# Mutations in a nanobody directed at the toxin CcdB

Target, toxin CcdB from Azospirillaceae: MRHLDVCINPDAAGSPDHPVPYLLVVQGDHVEVATSRVVIPLARLHPGSPVARELTPVVEVAGERLVVMSPLIAGIPVRDIGPAVASLTERHSEIRRAIDVLTGDF

Starting nanobody: QVQLVESGGGLVQPGGSLRLSCAASGFTFSSHGMTWVRQAPGKGPEWIAVIYFNLPFPRTDSTKGRFTISRDNAKNTLYLQMTSLKPEDTALYYCAKNKSAFGLPDYRGPGTQVTVSS

Modelled complex:
Amino acid sequence: MRHLDVCINPDAAGSPDHPVPYLLVVQGDHVEVATSRVVIPLARLHPGSPVARELTPVVEVAGERLVVMSPLIAGIPVRDIGPAVASLTERHSEIRRAIDVLTGDF
Amino acid sequence: QVQLVESGGGLVQPGGSLRLSCAASGFTFSSHGMTWVRQAPGKGPEWIAVIYFNLPFPRTDSTKGRFTISRDNAKNTLYLQMTSLKPEDTALYYCAKNKSAFGLPDYRGPGTQVTVSS
């Protein structure tokens, strides 16, 4: 898995109602930690979703609108991350901005 | 050994409120997502809400705005605040431990009965 890969959340597989179908890898490709990856969950968008324009941008994966839940950034075991099914490299600047806001950007 | 013990259920009139609690032990509570699920007689399970760290995610429109999931990591306790209760909220309510920080529940408690009736 690579930086900005959209990976299946294994515990959400086959559950269309699960709030977090994917995990976005935000760990840089040159950060070699074998047992874990830093991820941001991609949560299903609904009319009451808390969307802050820069902190939690909305992206589209497989025709589905999802919220990048940056405040839920976490390192998790690699075994809890499913296969990559998409990439958000074309949204790199928005994802980078969300992380900068999360970590105290000006 | 994982243990989840729900409490706070009971009989309540329509429009009433209840606060359910779930005491957790046998795992690192703060490292796991936690979920409330309900099951009414003759129906399949309905996932009400999940909480990842300190952020709640409602999962069903029928309880949205009326039910609030929360947790107290210092007390290893999960909560469900229920307001504006309706007869269709009558069900067995159980808490569940998710497999990791995210993902599907892999252990659930025995549940607490909530009955909403005039």

The site on CcdB combines a hydrophobic surface (P19, V20, L23, P41, A43, L72, A74 and I76) with the acidic residues D11 and D17. The binder covers the hydrophobic part with V50, Y52, F53, L55 and F57 of CDR2 and F102 of CDR3. Its K99 and L104 meet target D11, and its R59 reaches target D17.

Residues are numbered sequentially along each chain, not by an antibody scheme. All structures and binding changes described here are computed, not measured.

## Trial 1: R59K and F102V

Predicted binding strength for this variant is lower than for its parent, the starting design. In the parent, R59 hydrogen-bonds to the backbone of target D17, and F102 lies against target L23, P41, L72, A74 and I76. The variant has no reliable pose. Valine probably fills the hydrophobic patch poorly, but either mutation could be responsible.

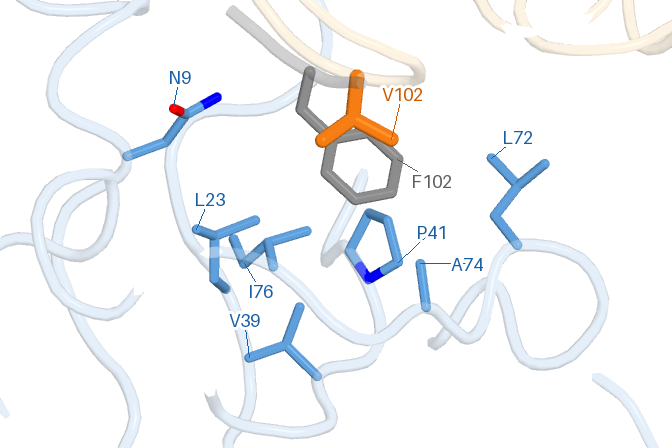
F102V, with the old side chain gray, the new one orange, and target residues including L23, P41 and I76 blue. Here and below, any dashes link polar atoms that lie close in one sampled model; the text follows the consensus of the predictions, so the two can differ.

## Trial 2: K99R

Modelled affinity increases following K99R. The lysine forms a salt bridge with target D11, whereas the arginine pairs with target D80 and hydrogen-bonds to the backbone of target R79. These bonds apparently outweigh the nearby positive charge of R79.

Elsewhere, binder W47 gains contact with target H18 and P19, and binder Y52 bonds to target N9, while binder R59, F102 and L104 give up some packing. This variant becomes the parent.

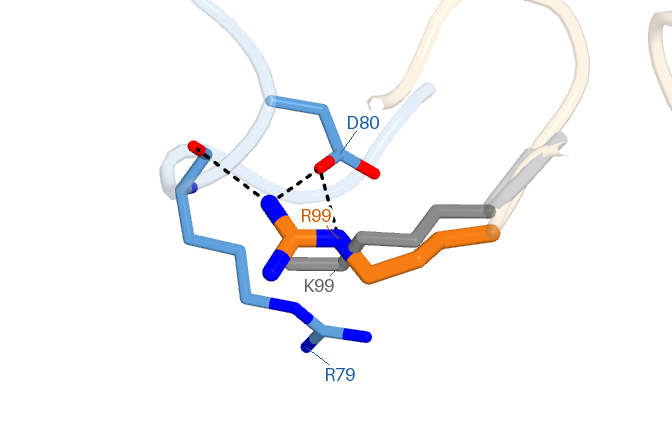
K99R beside target R79 and D80, with the old binder laid onto the new pose.

## Trial 3: R99Q

R99Q is expected to weaken the complex greatly. Glutamine is shorter and neutral, so it cannot keep the salt bridge to target D80. The variant cannot be placed with confidence, but the result suggests that charge and reach matter here. R99 stays.

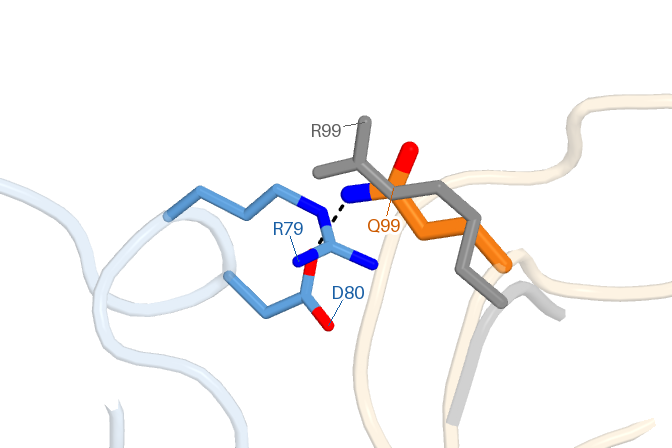
R99Q beside target R79 and D80.

## Trial 4: S100M and F102D

Carrying both mutations, the binder is severely impaired in predicted binding. In the parent, S100 hydrogen-bonds to target D80, and F102 rests on target L23, V39, P41 and I76. Methionine lacks the hydroxyl, and aspartate brings charge to a nonpolar patch. Either could explain the loss, though no dependable pose emerges. Neither is kept.

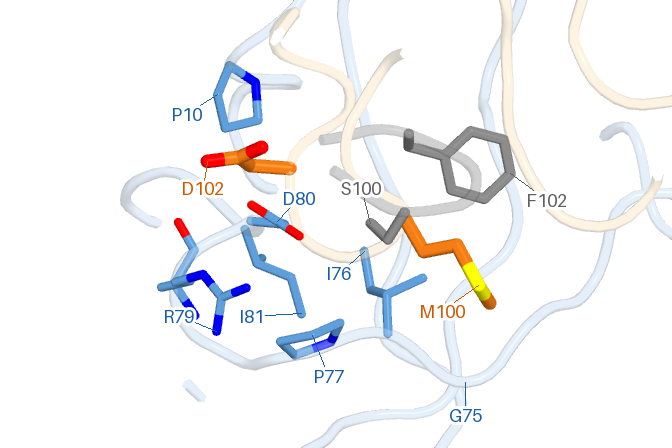
S100M and F102D laid onto the parent's pose, near target I76, P77 and D80.

## Trial 5: F102D and L104I

Computed binding strength is far lower than for the parent, which is retained. Aspartate again replaces the ring on the hydrophobic patch, while L104, which touches target P10, becomes its isomer. F102D is the harsher change and the likelier cause, although it is not isolated and the new contacts are uncertain.

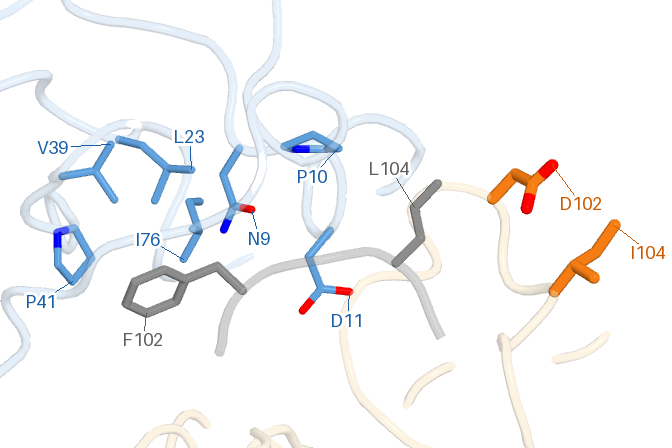
F102D and L104I laid onto the parent's pose, near target P10, L23, V39 and I76.

## Trial 6: R99I and G103N

Predicted affinity decreases sharply, and the pair is dropped. Isoleucine cannot reproduce the bonds of R99 to target R79 and D80. Binder G103 only grazes target D11 and D80, where an added side chain might cause crowding. Without a trustworthy pose, both explanations remain inferences.

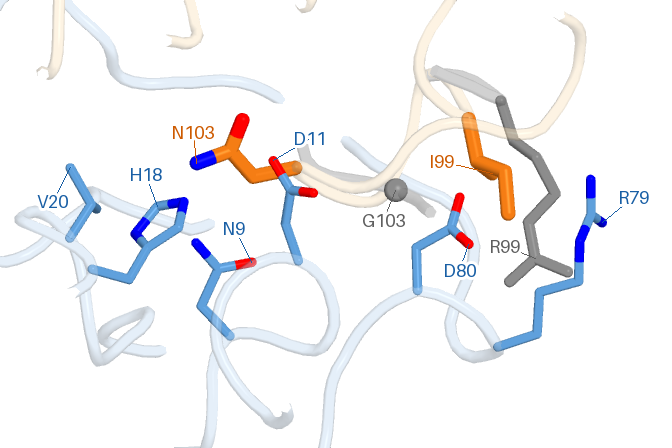
R99I and G103N laid onto the parent's pose, near target D11, R79 and D80.

## Trial 7: F57I and R99Q

These mutations are expected to weaken the complex greatly. The parent's F57 covers target P19, V20 and L72, but the variant's contacts are unresolved. Because R99Q alone gives a large loss, the trial says little about isoleucine at position 57. The parent stands.

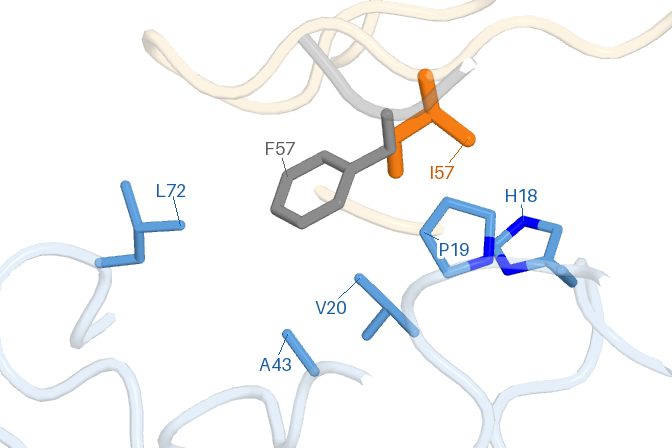
F57I among target P19, V20 and L72.

## Trial 8: F57Y and P58A

With this pair, the binder is much impaired in modelled binding, and neither mutation is kept. Tyrosine adds a hydroxyl to a ring with nonpolar neighbours. Binder P58 makes no lasting target contact, but its rigidity may shape CDR2. No reliable pose is available to distinguish these possibilities.

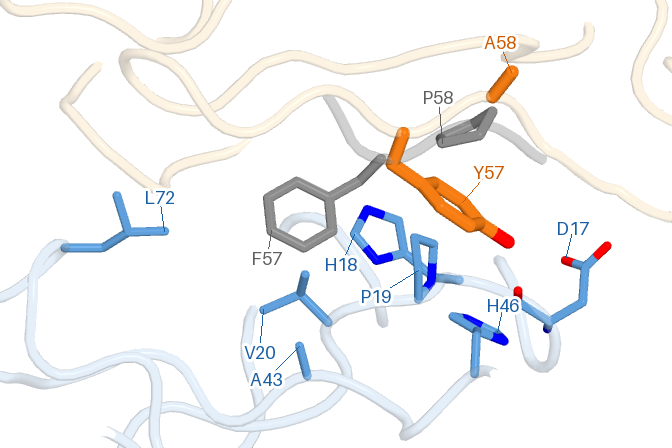
F57Y and P58A laid onto the parent's pose, near target P19, V20 and L72.

## Trial 9: S100G and L104R

Predicted binding strength is higher than for the parent. Glycine gives up the serine's hydrogen bond to target D80, and arginine lies against target P10 as leucine does. These contacts do not explain the gain. Both mutations are carried forward.

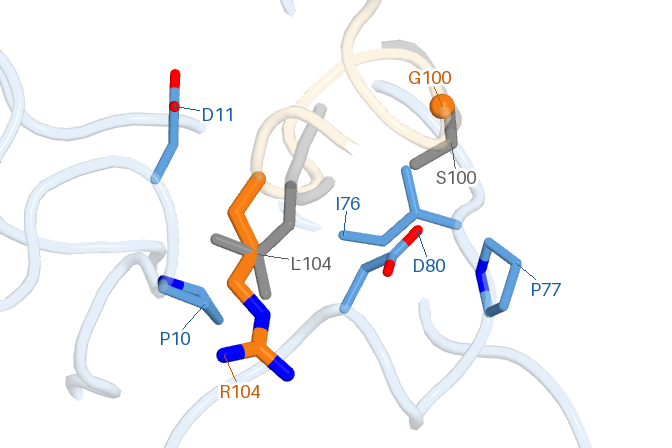
S100G and L104R with target P10, D11 and D80.

## Trial 10: L55K and P56A

Computed affinity increases, and the variant becomes the parent. K55 keeps the leucine's contact with target L72 and adds target M69, plausibly through the long hydrocarbon portion of lysine. Position 56 has no steady contact before or after, though losing proline may let the loop adjust. Binder W47 also gains a hydrogen bond to target D17, and binder V50 and N98 settle against target P19 and D11, respectively.

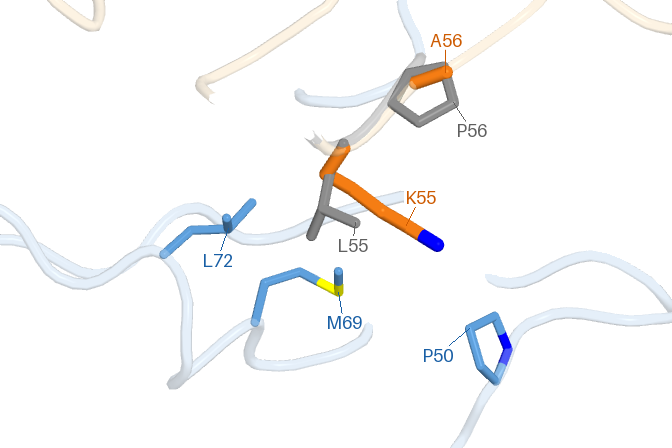
L55K and P56A with target P50, M69 and L72.

## Trial 11: R59K and N98D

This pair is expected to weaken the complex greatly and is not kept. Lysine preserves the salt bridge that R59 now makes with target D17. N98D, however, replaces a hydrogen bond to target D11 with a close approach of two negative charges. Repulsion is therefore the more plausible cause, although neither mutation is tested alone.

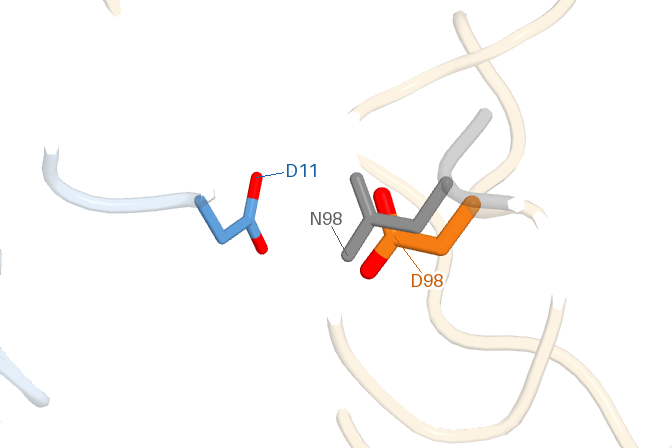
N98D beside target D11.

## Trial 12: F53G and G100S

Carrying these mutations, the binder is improved in predicted binding. The restored serine hydrogen-bonds to target D80 and touches target I76. Position 53 loses its contact with target A74 and only brushes target L72.

Meanwhile, binder W47 moves its hydrogen bond from target D17 to S15, and binder F57 gains target A43. The benefit may come from the serine, from a more flexible CDR2, or from both. This variant becomes the parent.

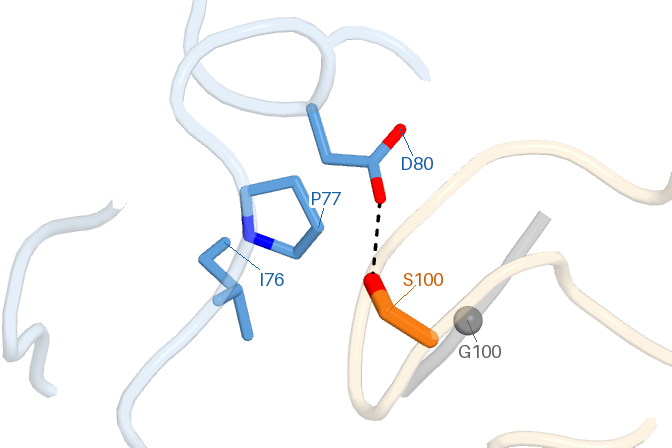
G100S beside target I76, P77 and D80.

## Trial 13: N98Y and R104K

Modelled binding strength is far lower than for the parent, which is retained. There, N98 hydrogen-bonds to target D11, and R104 to the backbone of target P10. Tyrosine may be too bulky for the first bond and lysine too short for the second, but the variant's pose is uncertain.

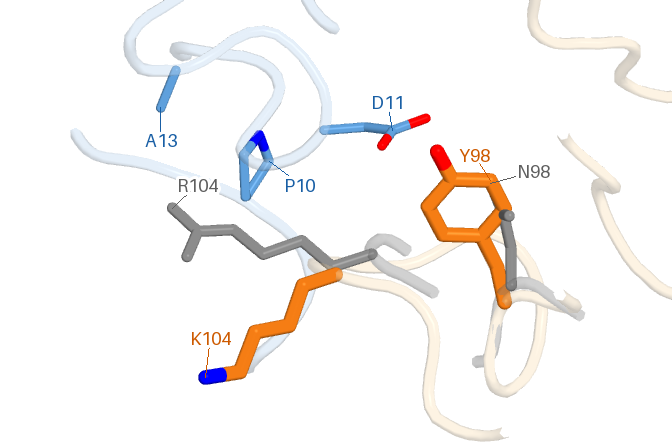
N98Y and R104K laid onto the parent's pose, near target P10, D11 and A13.

## Trial 14: S100T

Predicted affinity decreases following S100T. Threonine touches target I76, P77 and D80 but lacks the serine's hydrogen bond to D80, and binder Y52 loses contact with target H18. Since glycine is tolerated here in trial 9, the extra methyl group may matter as well as the missing bond. S100 stays.

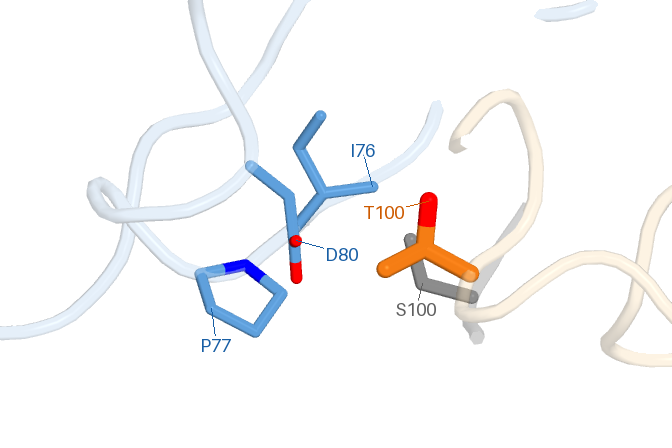
S100T beside target I76, P77 and D80.

## Trial 15: Y52L and K55A

Together these mutations are expected to weaken the complex greatly. Y52 hydrogen-bonds to target N9 and D11 and rests on H18 and V20, whereas leucine merely skims target V20 and L72. Position 55 exchanges target M69 and L72 for P50. The whole pose shifts, suggesting that one or both original side chains help to position the binder. Neither mutation is kept.

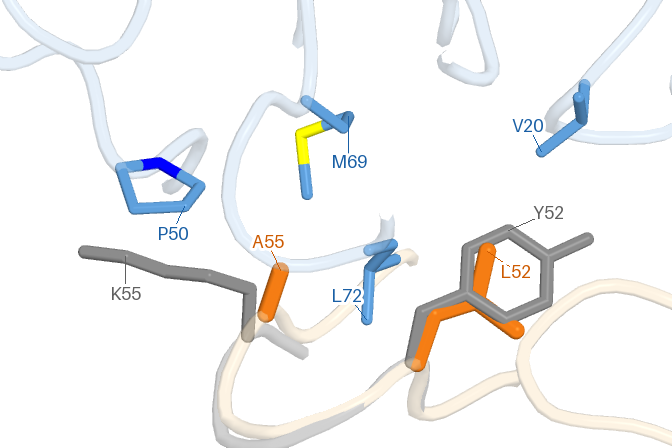
Y52L and K55A near target V20, P50, M69 and L72, with the old binder laid onto the new pose.

## Trial 16: S100R and G103D

With this pair, the binder is severely impaired in computed binding, and the parent stands. Arginine may not fit where serine bonds to target D80. Aspartate at position 103 would lie near target D11 and D80, inviting repulsion. The variant yields no dependable pose to confirm either idea.

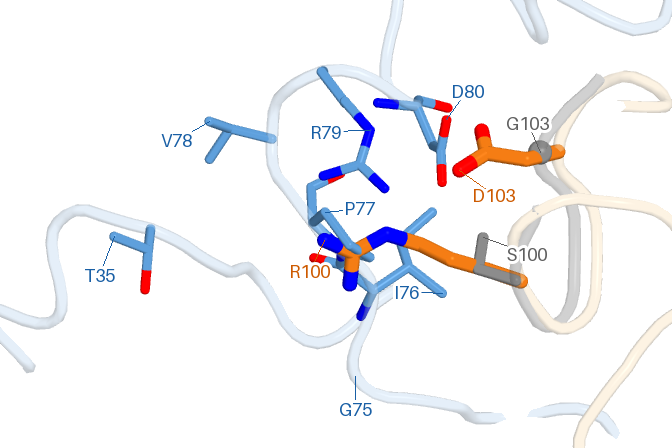
S100R and G103D laid onto the parent's pose, near target I76, R79 and D80.

## The final design

The best design is the variant from trial 12, which has a confidently modelled interface and is predicted to bind far better than the start. It carries F53G, L55K, P56A, K99R and L104R, with position 100 back at serine.

Final nanobody: QVQLVESGGGLVQPGGSLRLSCAASGFTFSSHGMTWVRQAPGKGPEWIAVIYGNKAFPRTDSTKGRFTISRDNAKNTLYLQMTSLKPEDTALYYCAKNRSAFGRPDYRGPGTQVTVSS

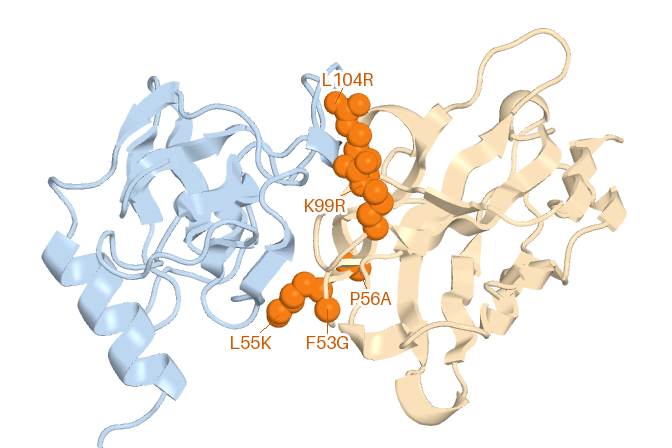
The final complex, with the target pale blue, the binder pale orange, and side chains that differ from the start as orange spheres.

## What CcdB wants from a binder

The predictions favor hydrophobic packing flanked by polar bonds to the target's aspartates. In CDR3, they favor phenylalanine at 102 for the patch around target L23, V39, P41 and I76. Arginine at 99 and a small serine at 100 engage target D80, while a neutral asparagine at 98 bonds to target D11. The preferences at 99 and 100 are the best supported, because single mutations test them.

In CDR2, the favored design uses Y52 to bond to target N9 and D11, F57 to cover target P19, V20, A43 and L72, and R59 to pair with target D17. Long side chains suit binder positions 55 and 104, which reach target M69 and P10, respectively. Framework W47 adds contacts with target S15, H18 and P19, and an aromatic ring at binder position 53 appears dispensable.

The predictions argue against a neutral residue at 99 or anything bulkier than serine at 100. On the less direct evidence of paired mutations, they also disfavor acidic residues at 98, 102 and 103, and the loss of the rings at 52 and 102.